Biochemist: The target is phosphohistidine phosphatase from Candidatus Marinarcus aquaticus: MMLELFLIRHAKSSWKDLTLDDFERPLNKRGKYSALFMSEKLLKKAAIPDMILCSPAKRAKATSKPFCKTLKVSNIHFDPLIYEASMHDLYTMIKQISPSHKKVFLIGHNPELNALAYELVQHQENIPTCGIVHIQFHTQLWENVTQECAKKVNFYFPKQYNDFFDYF

The starting nanobody is: QVQLVESGGGLVQAGGSLRLSCAASGSTFSLFAMGWYRQAPGKQRDFLAVILLDGDTEYADSVKGRFTISRDNAKNTAYLQMNSLKVEDTAVYYCAAGPDSRNSRAYWGQGTQVTVSS

Predicted starting complex, target first:
């Protein structure tokens, strides 16, 4: 019995308006495409989550939309804590997930996603925008997840794929 | 707190080139996205280009291929290389620094005039 966590960094932001509050910063054109592209790659892998936990920041919400649409997922929760989280806050949040959910996406921000991926599975690489770290835990309860039962399954990111560049 | 000073503006003939500089002081420059904007009389301020902390860039369609943004973190300076200038490029050019962090405050320079004559 395994639990699965996908750590997803929001897609690339637009800096066309530097006067925006950070919370309101939208995706740029590449970011919108990246989110769609990666959602289709996850569909091909049959990576369909039971629940999505997402930052309510505009860029994270926008990143989640292609994932919800492509993967036909309606169980998405926007938690303000994710926007200002420390790595510890995210770790605590993960431990509170209901055991009825076995495959969970967490759409958030760096540097705390980098820190959490390192803490759980010693992932040292920077997670680029719309990058995804896939983690499995050998336990049945989220409250019991630790590095001792964690395994990095894979690391996906847009520039890893040759056909990502066909659109540019 | 960041102070930005633009330089390099002036009069240039159409088809010519100018390089604008934006010198930053008062804070760690490497923590900011740097952008260039312009405003012609009676018009709204237009986005031109931005360069992020990691060196990624984005350009307005109207200047892509003609303008190049760059940064030198050691000199706390951002640059805008403007080639193939047109009369329509006549405007006051502004440098801006925006936080890459979850701090929303942006900083603006005072502007430098660029005039392109036919």
């Amino acid at each position: 019995m395994m639990l699965e966590l996908f750590l997803i960094r929001h897609a690339k932001s637009s800096w066309k308006d530097l006067t925006l509050d950070d919370f309101e910063r939208p995706l740029n054109k590449r970011g919108k495409y990246s989110a769609l592209f990666m959602s289709e790659k996850l569909l091909k892998k049959a990576a369909i989550p039971d629940m999505i936990l997402c930052s309510p920041a505009k860029r994270a919400k926008a990143t989640s939309k292609p994932f919800c649409k492509t993967l036909k997922v309606s169980n998405i929760h926007f938690d303000p804590l994710i926007y200002e989280a420390s790595m510890h806050d995210l770790y605590t949040m993960i431990k509170q997930i209901s055991p009825s959910h076995k495959k969970v996406f967490l759409i958030g921000h760096n540097p705390e996603l980098n820190a959490l991926a390192y803490e759980l599975v010693q992932h040292q690489e920077n997670i680029p925008t719309c990058g995804i770290v896939h983690i499995q835990f050998h336990t049945q309860l989220w409250e019991n997840v630790t590095q001792e039962c964690a395994k990095k399954v894979n690391f996906y990111f847009p520039k890893q794929y040759n056909d990502f560049f066909d659109y540019f | 707190q960041v102070q930005l000073v633009e330089s390099g503006g002036g009069l240039v003939q159409a088809g010519g080139s100018l390089r604008l500089s934006c010198a930053a002081s008062g804070s760690t420059f490497s923590l900011f996205a740097m952008g260039w904007y312009r405003q012609a009389p009676g018009k709204q301020r237009d986005f031109l280009a931005v360069i992020l902390l990691d060196g990624d860039t984005e350009y307005a369609d109207s200047v892509k291929g003609r303008f190049t943004i760059s940064r030198d973190n050691a000199k706390n300076t951002a640059y805008l290389q403007m080639n193939s200038l047109k009369v329509e490029d006549t405007a006051v050019y502004y440098c801006a620094a925006g936080p890459d962090s979850r701090n929303s405050r942006a900083y603006w320079g005072q502007g430098t005039q660029v005039t392109v004559s036919s």

Where is the site?

Structural biologist: It spans the target's basic Arg9, Lys12, Lys16, Arg30 and Lys159, hydrophobic loop residues Trp15 and Leu18, and helical Tyr83 and Glu112. The starting nanobody has no reliable placement. All structures and outcomes here are unverified predictions from a model, not measurements. Numbering is sequential along each chain, not by antibody convention.

Biochemist: Is the CDR1 variant p.Phe32Asp worth synthesizing for tighter binding?

Structural biologist: Phe32 has no assignable contacts, but yes, predicted binding improves, making this the incumbent. The nanobody settles into place, with Asp32 grazing target Trp15. An acid may suit this basic site, though that contact explains little.

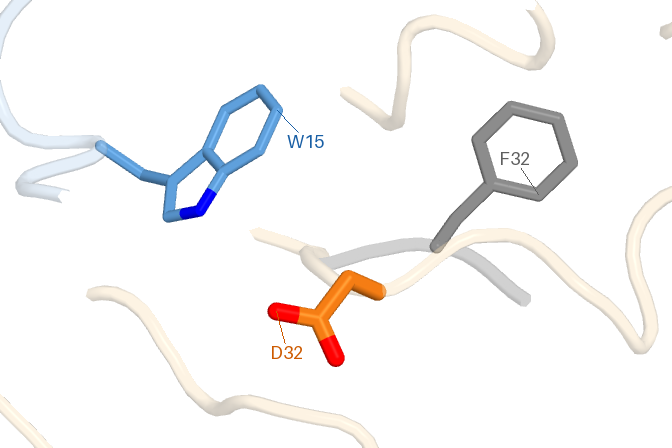
Mutation p.Phe32Asp appears beside target Trp15, with the old side chain gray (overlaid on the new pose), the new orange and the target blue. Only one of the repeated predictions is pictured each time, with dashes for its possible hydrogen bonds; the description keeps to bonds found in a majority of the models.

Biochemist: In CDR2, Asp56 forms salt bridges with target Lys12 and Arg30. Is binding lost with p.Asp56Asn?

Structural biologist: Yes, predicted binding declines sharply, and no dependable pose remains. Asparagine keeps the size but removes the charge, so the charge probably matters.

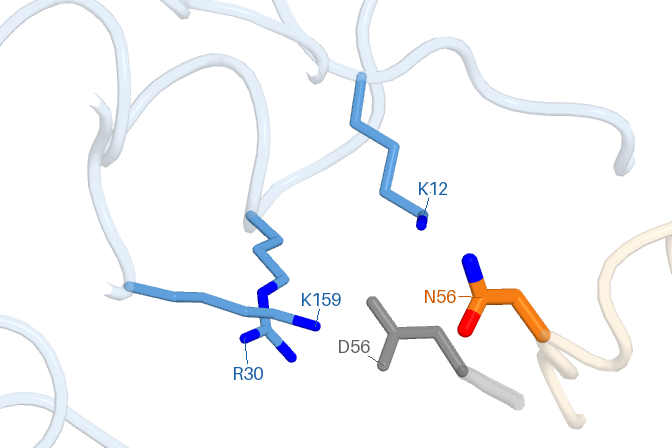
Mutation p.Asp56Asn is shown with target Lys12, Arg30 and Lys159.

Biochemist: Nearby Asp54 pairs with target Lys12 and Lys159. Describe the affinity change from p.Asp54Tyr.

Structural biologist: Predicted affinity falls steeply, and placement becomes uncertain. A bulky neutral ring presumably cannot replace an acid between two lysines.

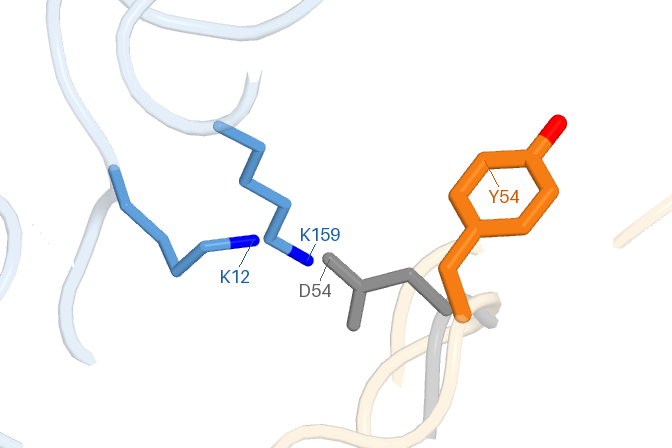
Mutation p.Asp54Tyr is overlaid on the earlier pose beside target Lys12 and Lys159.

Biochemist: In CDR3, Gly98 only brushes target Trp15 and Leu18. Would p.Gly98Val leave binding unaffected?

Structural biologist: No, predicted binding rises, and this becomes the incumbent. Val98 rests against target Leu18, probably adding hydrophobic burial. Binder Ser101 also meets target Trp15, although binder Leu52 and Asp54 lose contacts with target Lys12.

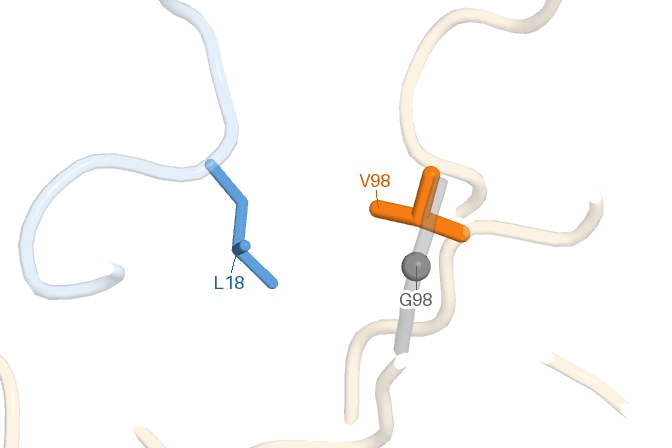
Mutation p.Gly98Val is shown with target Leu18.

Biochemist: Besides that Ser101 contact, CDR3 uses Arg102 to form a salt bridge with target Glu112 and hydrogen bonds to the Tyr83 and Asn110 backbones. What happens with p.Ser101Ile plus p.Arg102Ile?

Structural biologist: Predicted binding goes far down, leaving no convincing pose. Isoleucine side chains cannot make those polar bonds, but the two mutations' effects are inseparable here.

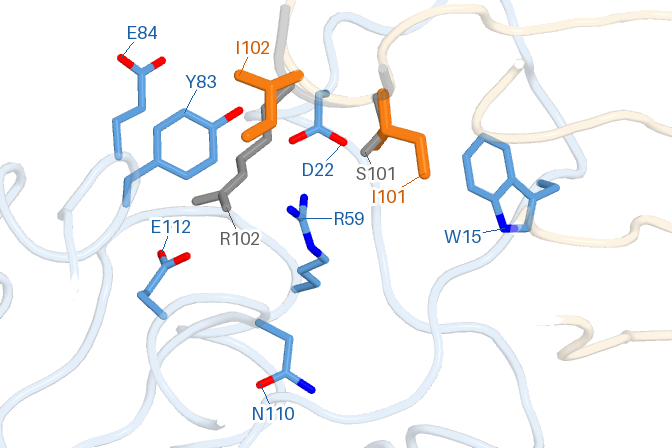
Mutations p.Ser101Ile and p.Arg102Ile appear with target Trp15, Tyr83, Asn110 and Glu112.

Biochemist: Neither Asp32 nor CDR3's Asp100 now touches the target consistently. Is p.Asp32Phe with p.Asp100Asn worth making?

Structural biologist: No, it is predicted to bind worse. Neither replacement makes a lasting contact, while packing around target Trp15 and Leu18 rearranges. Removing two acids may weaken attraction to the basic site.

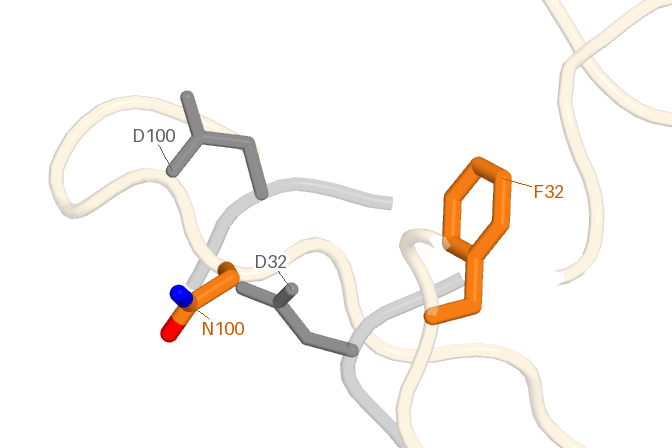
Mutations p.Asp32Phe and p.Asp100Asn appear with no target residue close enough to draw.

Biochemist: CDR2's Glu58 hydrogen-bonds to the backbone of target Trp15. Is binding lost with p.Glu58Leu?

Structural biologist: Yes, modelled binding declines severely, and the nanobody has no clear position. Leucine's inability to accept that hydrogen bond is a plausible cause.

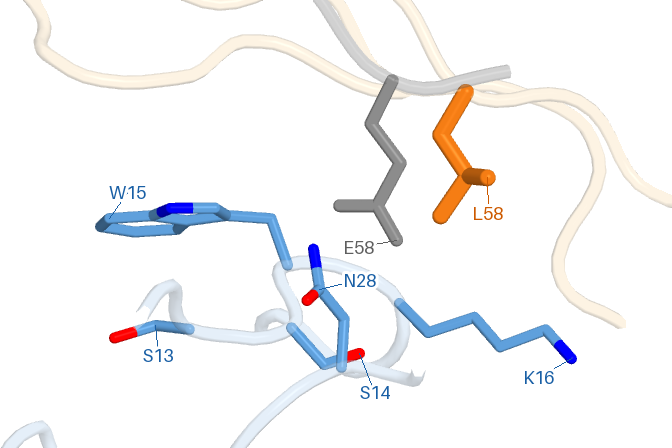
Mutation p.Glu58Leu is shown with target Trp15, Lys16 and Asn28.

Biochemist: CDR1's Ala33 lies against target Trp15. Describe the affinity change from p.Ala33Pro.

Structural biologist: Predicted affinity holds steady, so the incumbent stays. Proline keeps that contact, and gains and losses elsewhere seem to cancel.

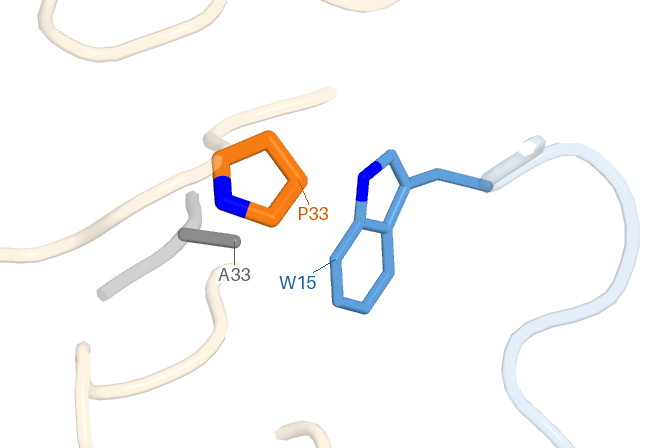
Mutation p.Ala33Pro is shown with target Trp15.

Biochemist: CDR1's Leu31 has no stable contact, while CDR2's Leu52 touches target Trp15. Would p.Leu31Phe with p.Leu52Asp leave binding unaffected?

Structural biologist: No, binding is expected to rise, and both join the incumbent. Phe31 finds no partner, but Asp52 forms a salt bridge with target Lys12, and binder Asp54 pairs with target Arg9 and Lys12. Charge matching may explain it, though this variant isolates neither mutation.

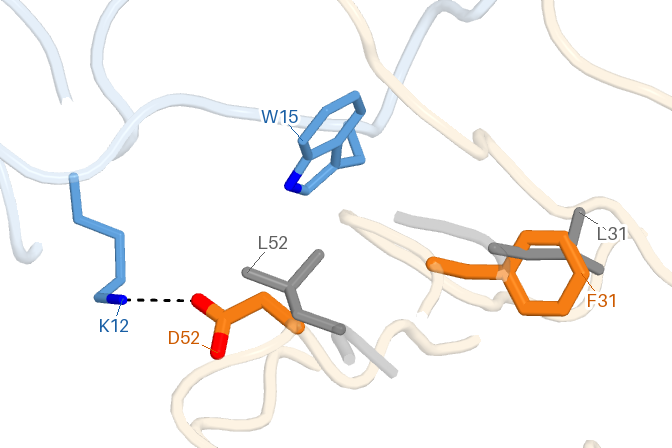
Mutations p.Leu31Phe and p.Leu52Asp appear with target Lys12 and Trp15.

Biochemist: CDR1's Ser30 makes no persistent contact. What happens with p.Ser30Pro?

Structural biologist: Binding is expected to stay put, and the incumbent keeps serine. Proline also stays clear of the target, which probably explains the tolerance.

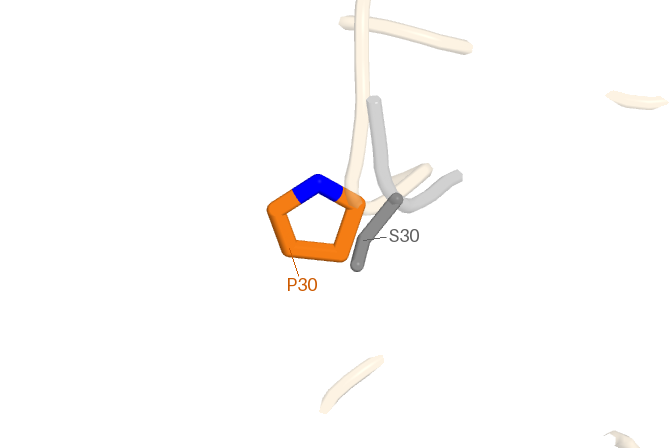
Mutation p.Ser30Pro appears with no target residue within drawing range.

Biochemist: CDR2's Leu53 also lacks a regular partner. Is p.Leu53Gly worth synthesizing?

Structural biologist: Yes, predicted binding improves, giving a new incumbent. Glycine makes no lasting contact itself, but binder Asp54 now touches target Pro128 and hydrogen-bonds to the Thr129 backbone. Less bulk or more backbone freedom may let the loop seat better.

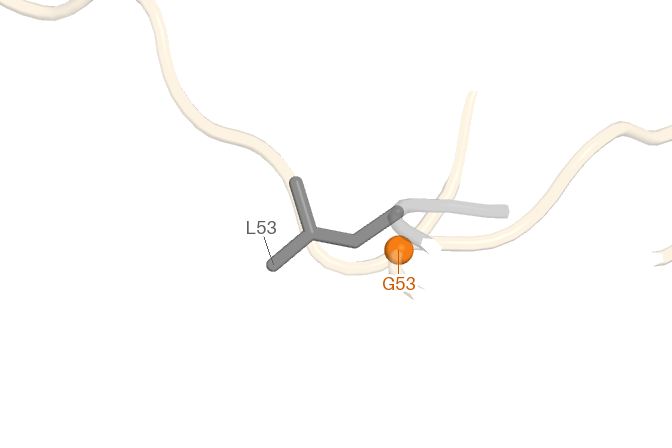
Mutation p.Leu53Gly appears without any nearby target residue.

Biochemist: Binder Asp54 now pairs with target Arg9 and Lys12, and binder Asp56 with target Lys12, Arg30 and Lys159. Is binding lost with p.Asp54Val plus p.Asp56Gly?

Structural biologist: Yes, predicted binding declines greatly. The pose shifts and neither replacement holds the target, probably because so much charge pairing disappears together.

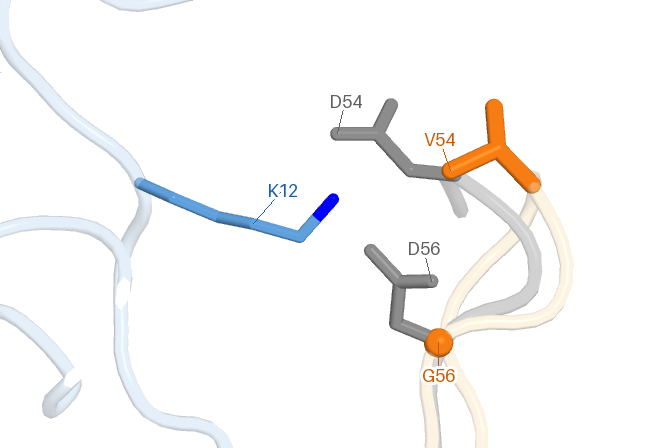
Mutations p.Asp54Val and p.Asp56Gly appear near target Lys12, with the old binder overlaid on the new pose.

Biochemist: Binder Arg102 keeps its bonds to target Glu112, Tyr83 and Asn110, but sits near the target's like-charged Arg59. Describe the affinity change from p.Arg102Tyr.

Structural biologist: Predicted affinity falls sharply. Tyrosine lies against target Tyr83, Glu84 and His109 and hydrogen-bonds to Glu112. Losing the salt bridge and backbone bonds apparently outweighs any relief from repulsion.

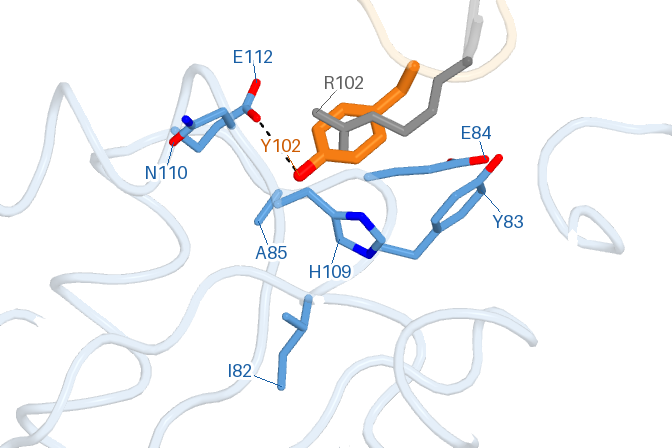
Mutation p.Arg102Tyr is shown with target Tyr83, Glu84, His109, Asn110 and Glu112.

Biochemist: Binder Asp52 pairs with target Lys12. Would reverting it, p.Asp52Leu, leave binding unaffected?

Structural biologist: No, computed binding drops steeply. Leucine returns to target Trp15, but binder positions 52 and 54 both lose their bridges to target Lys12. Since binder Phe31 remains, this isolates the value of Asp52, likely through its charge.

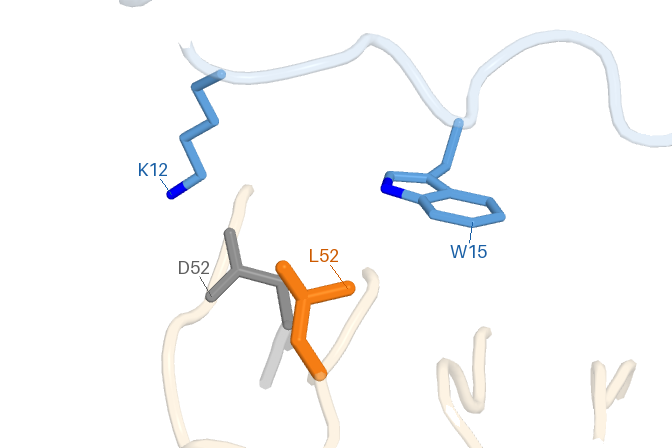
Mutation p.Asp52Leu is shown with target Lys12 and Trp15.

Biochemist: Binder Asp56 bridges target Lys12, Arg30 and Lys159. What happens with p.Asp56Tyr?

Structural biologist: Modelled binding goes far down. The ring leans on target Arg30 and Phe168, and other binder acids find new partners, apparently without compensating. As with asparagine, the missing charge is the likely problem.

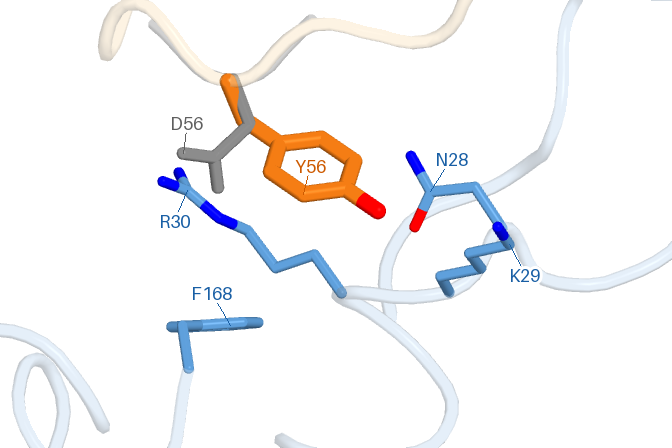
Mutation p.Asp56Tyr appears near target Arg30 and Phe168, with the old binder overlaid on the new pose.

Biochemist: Binder Ala33 still touches target Trp15. Is p.Ala33Arg worth making?

Structural biologist: No, it is predicted to bind much worse. Arginine keeps that contact but brings positive charge near target Lys12, while binder Asp32 and Val50 lose their hold on the tryptophan. Repulsion and crowding are both plausible.

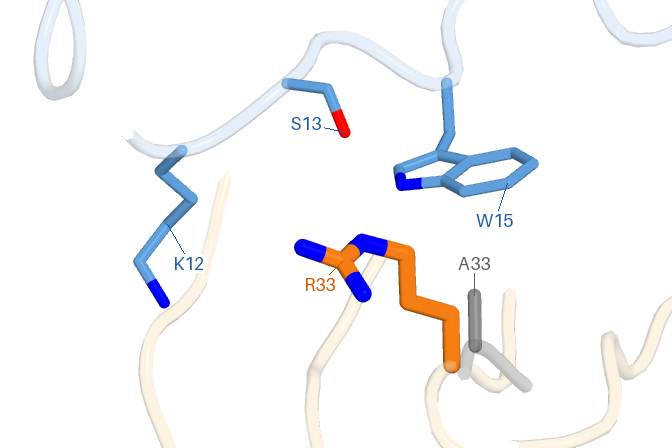
Mutation p.Ala33Arg is shown with target Lys12, Ser13 and Trp15.

Biochemist: Binder Asp32 now rests on target Trp15, and binder Asp54 engages target Arg9, Lys12, Asn126, Pro128 and Thr129. Is binding lost with p.Asp32His plus p.Asp54Glu?

Structural biologist: Yes, predicted binding declines heavily. Histidine retains the tryptophan contact and glutamate the salt bridges, but the hydrogen bond to target Asn126 goes, as do some CDR3 contacts. The larger side chains may disturb the fit; neither can be blamed alone.

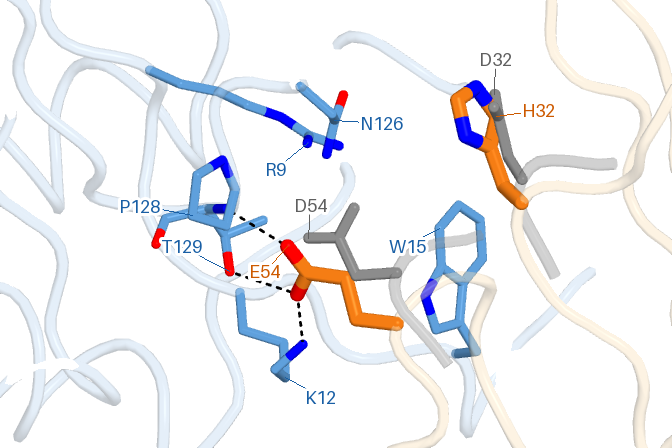
Mutations p.Asp32His and p.Asp54Glu appear with target Arg9, Lys12, Trp15, Asn126, Pro128 and Thr129.

Biochemist: Binder Ser101 touches target Trp15 and hydrogen-bonds to target Asp22. Describe the affinity change from p.Ser101Asn.

Structural biologist: Predicted affinity falls a long way. Asparagine keeps neither contact, suggesting that this spot suits a small hydroxyl side chain.

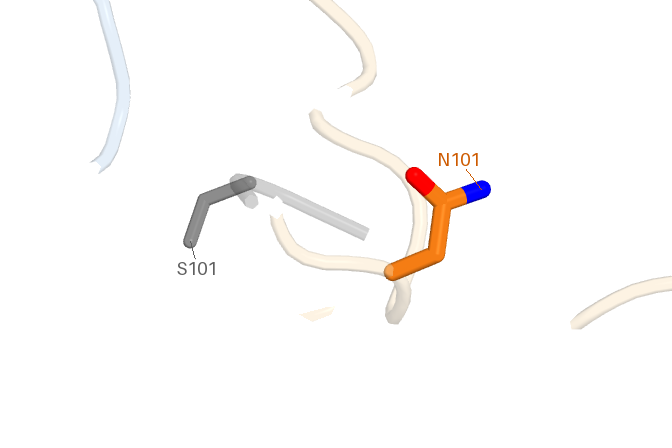
Mutation p.Ser101Asn appears with the old binder overlaid on the new pose and no target residue nearby.

Biochemist: Which design is best overall?

Structural biologist: The incumbent carrying p.Leu31Phe, p.Phe32Asp, p.Leu52Asp, p.Leu53Gly and p.Gly98Val has a confidently modelled interface and is predicted to bind far better than the start: QVQLVESGGGLVQAGGSLRLSCAASGSTFSFDAMGWYRQAPGKQRDFLAVIDGDGDTEYADSVKGRFTISRDNAKNTAYLQMNSLKVEDTAVYYCAAVPDSRNSRAYWGQGTQVTVSS

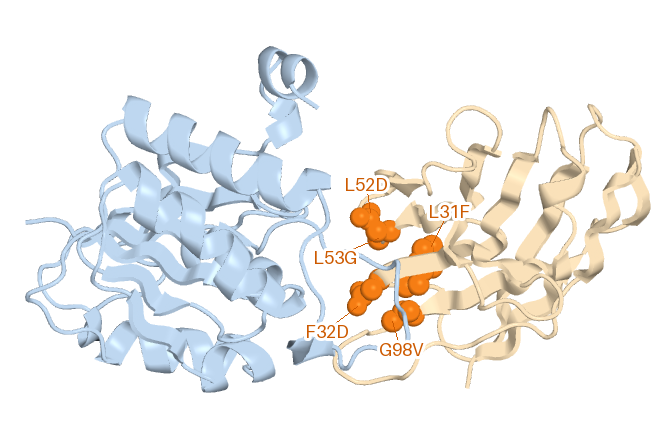
The final complex shows the target pale blue, the binder pale orange and the changed side chains as orange spheres.

Biochemist: What does this target want from a binder?

Structural biologist: The predictions favor an acidic CDR2: aspartates at 52, 54 and 56 facing the target's basic cluster around Lys12, glycine at 53, and Glu58 reaching target Lys16 and Asn28.

Around target Trp15 and Leu18, they favor compact hydrophobic residues, the binder's Ala33 and Val98, alongside framework Tyr37 and Trp108. They prefer aspartate to phenylalanine at binder position 32. In CDR3, they favor Ser101 for target Asp22 and Arg102 for target Glu112 and nearby backbone.

Proline appears tolerated at binder positions 30 and 33, and Phe31 has no separately established benefit. The changes to avoid are neutralizing the CDR2 acids, placing a bulky positive residue near target Lys12, and trading CDR3's polar bonds for bulk.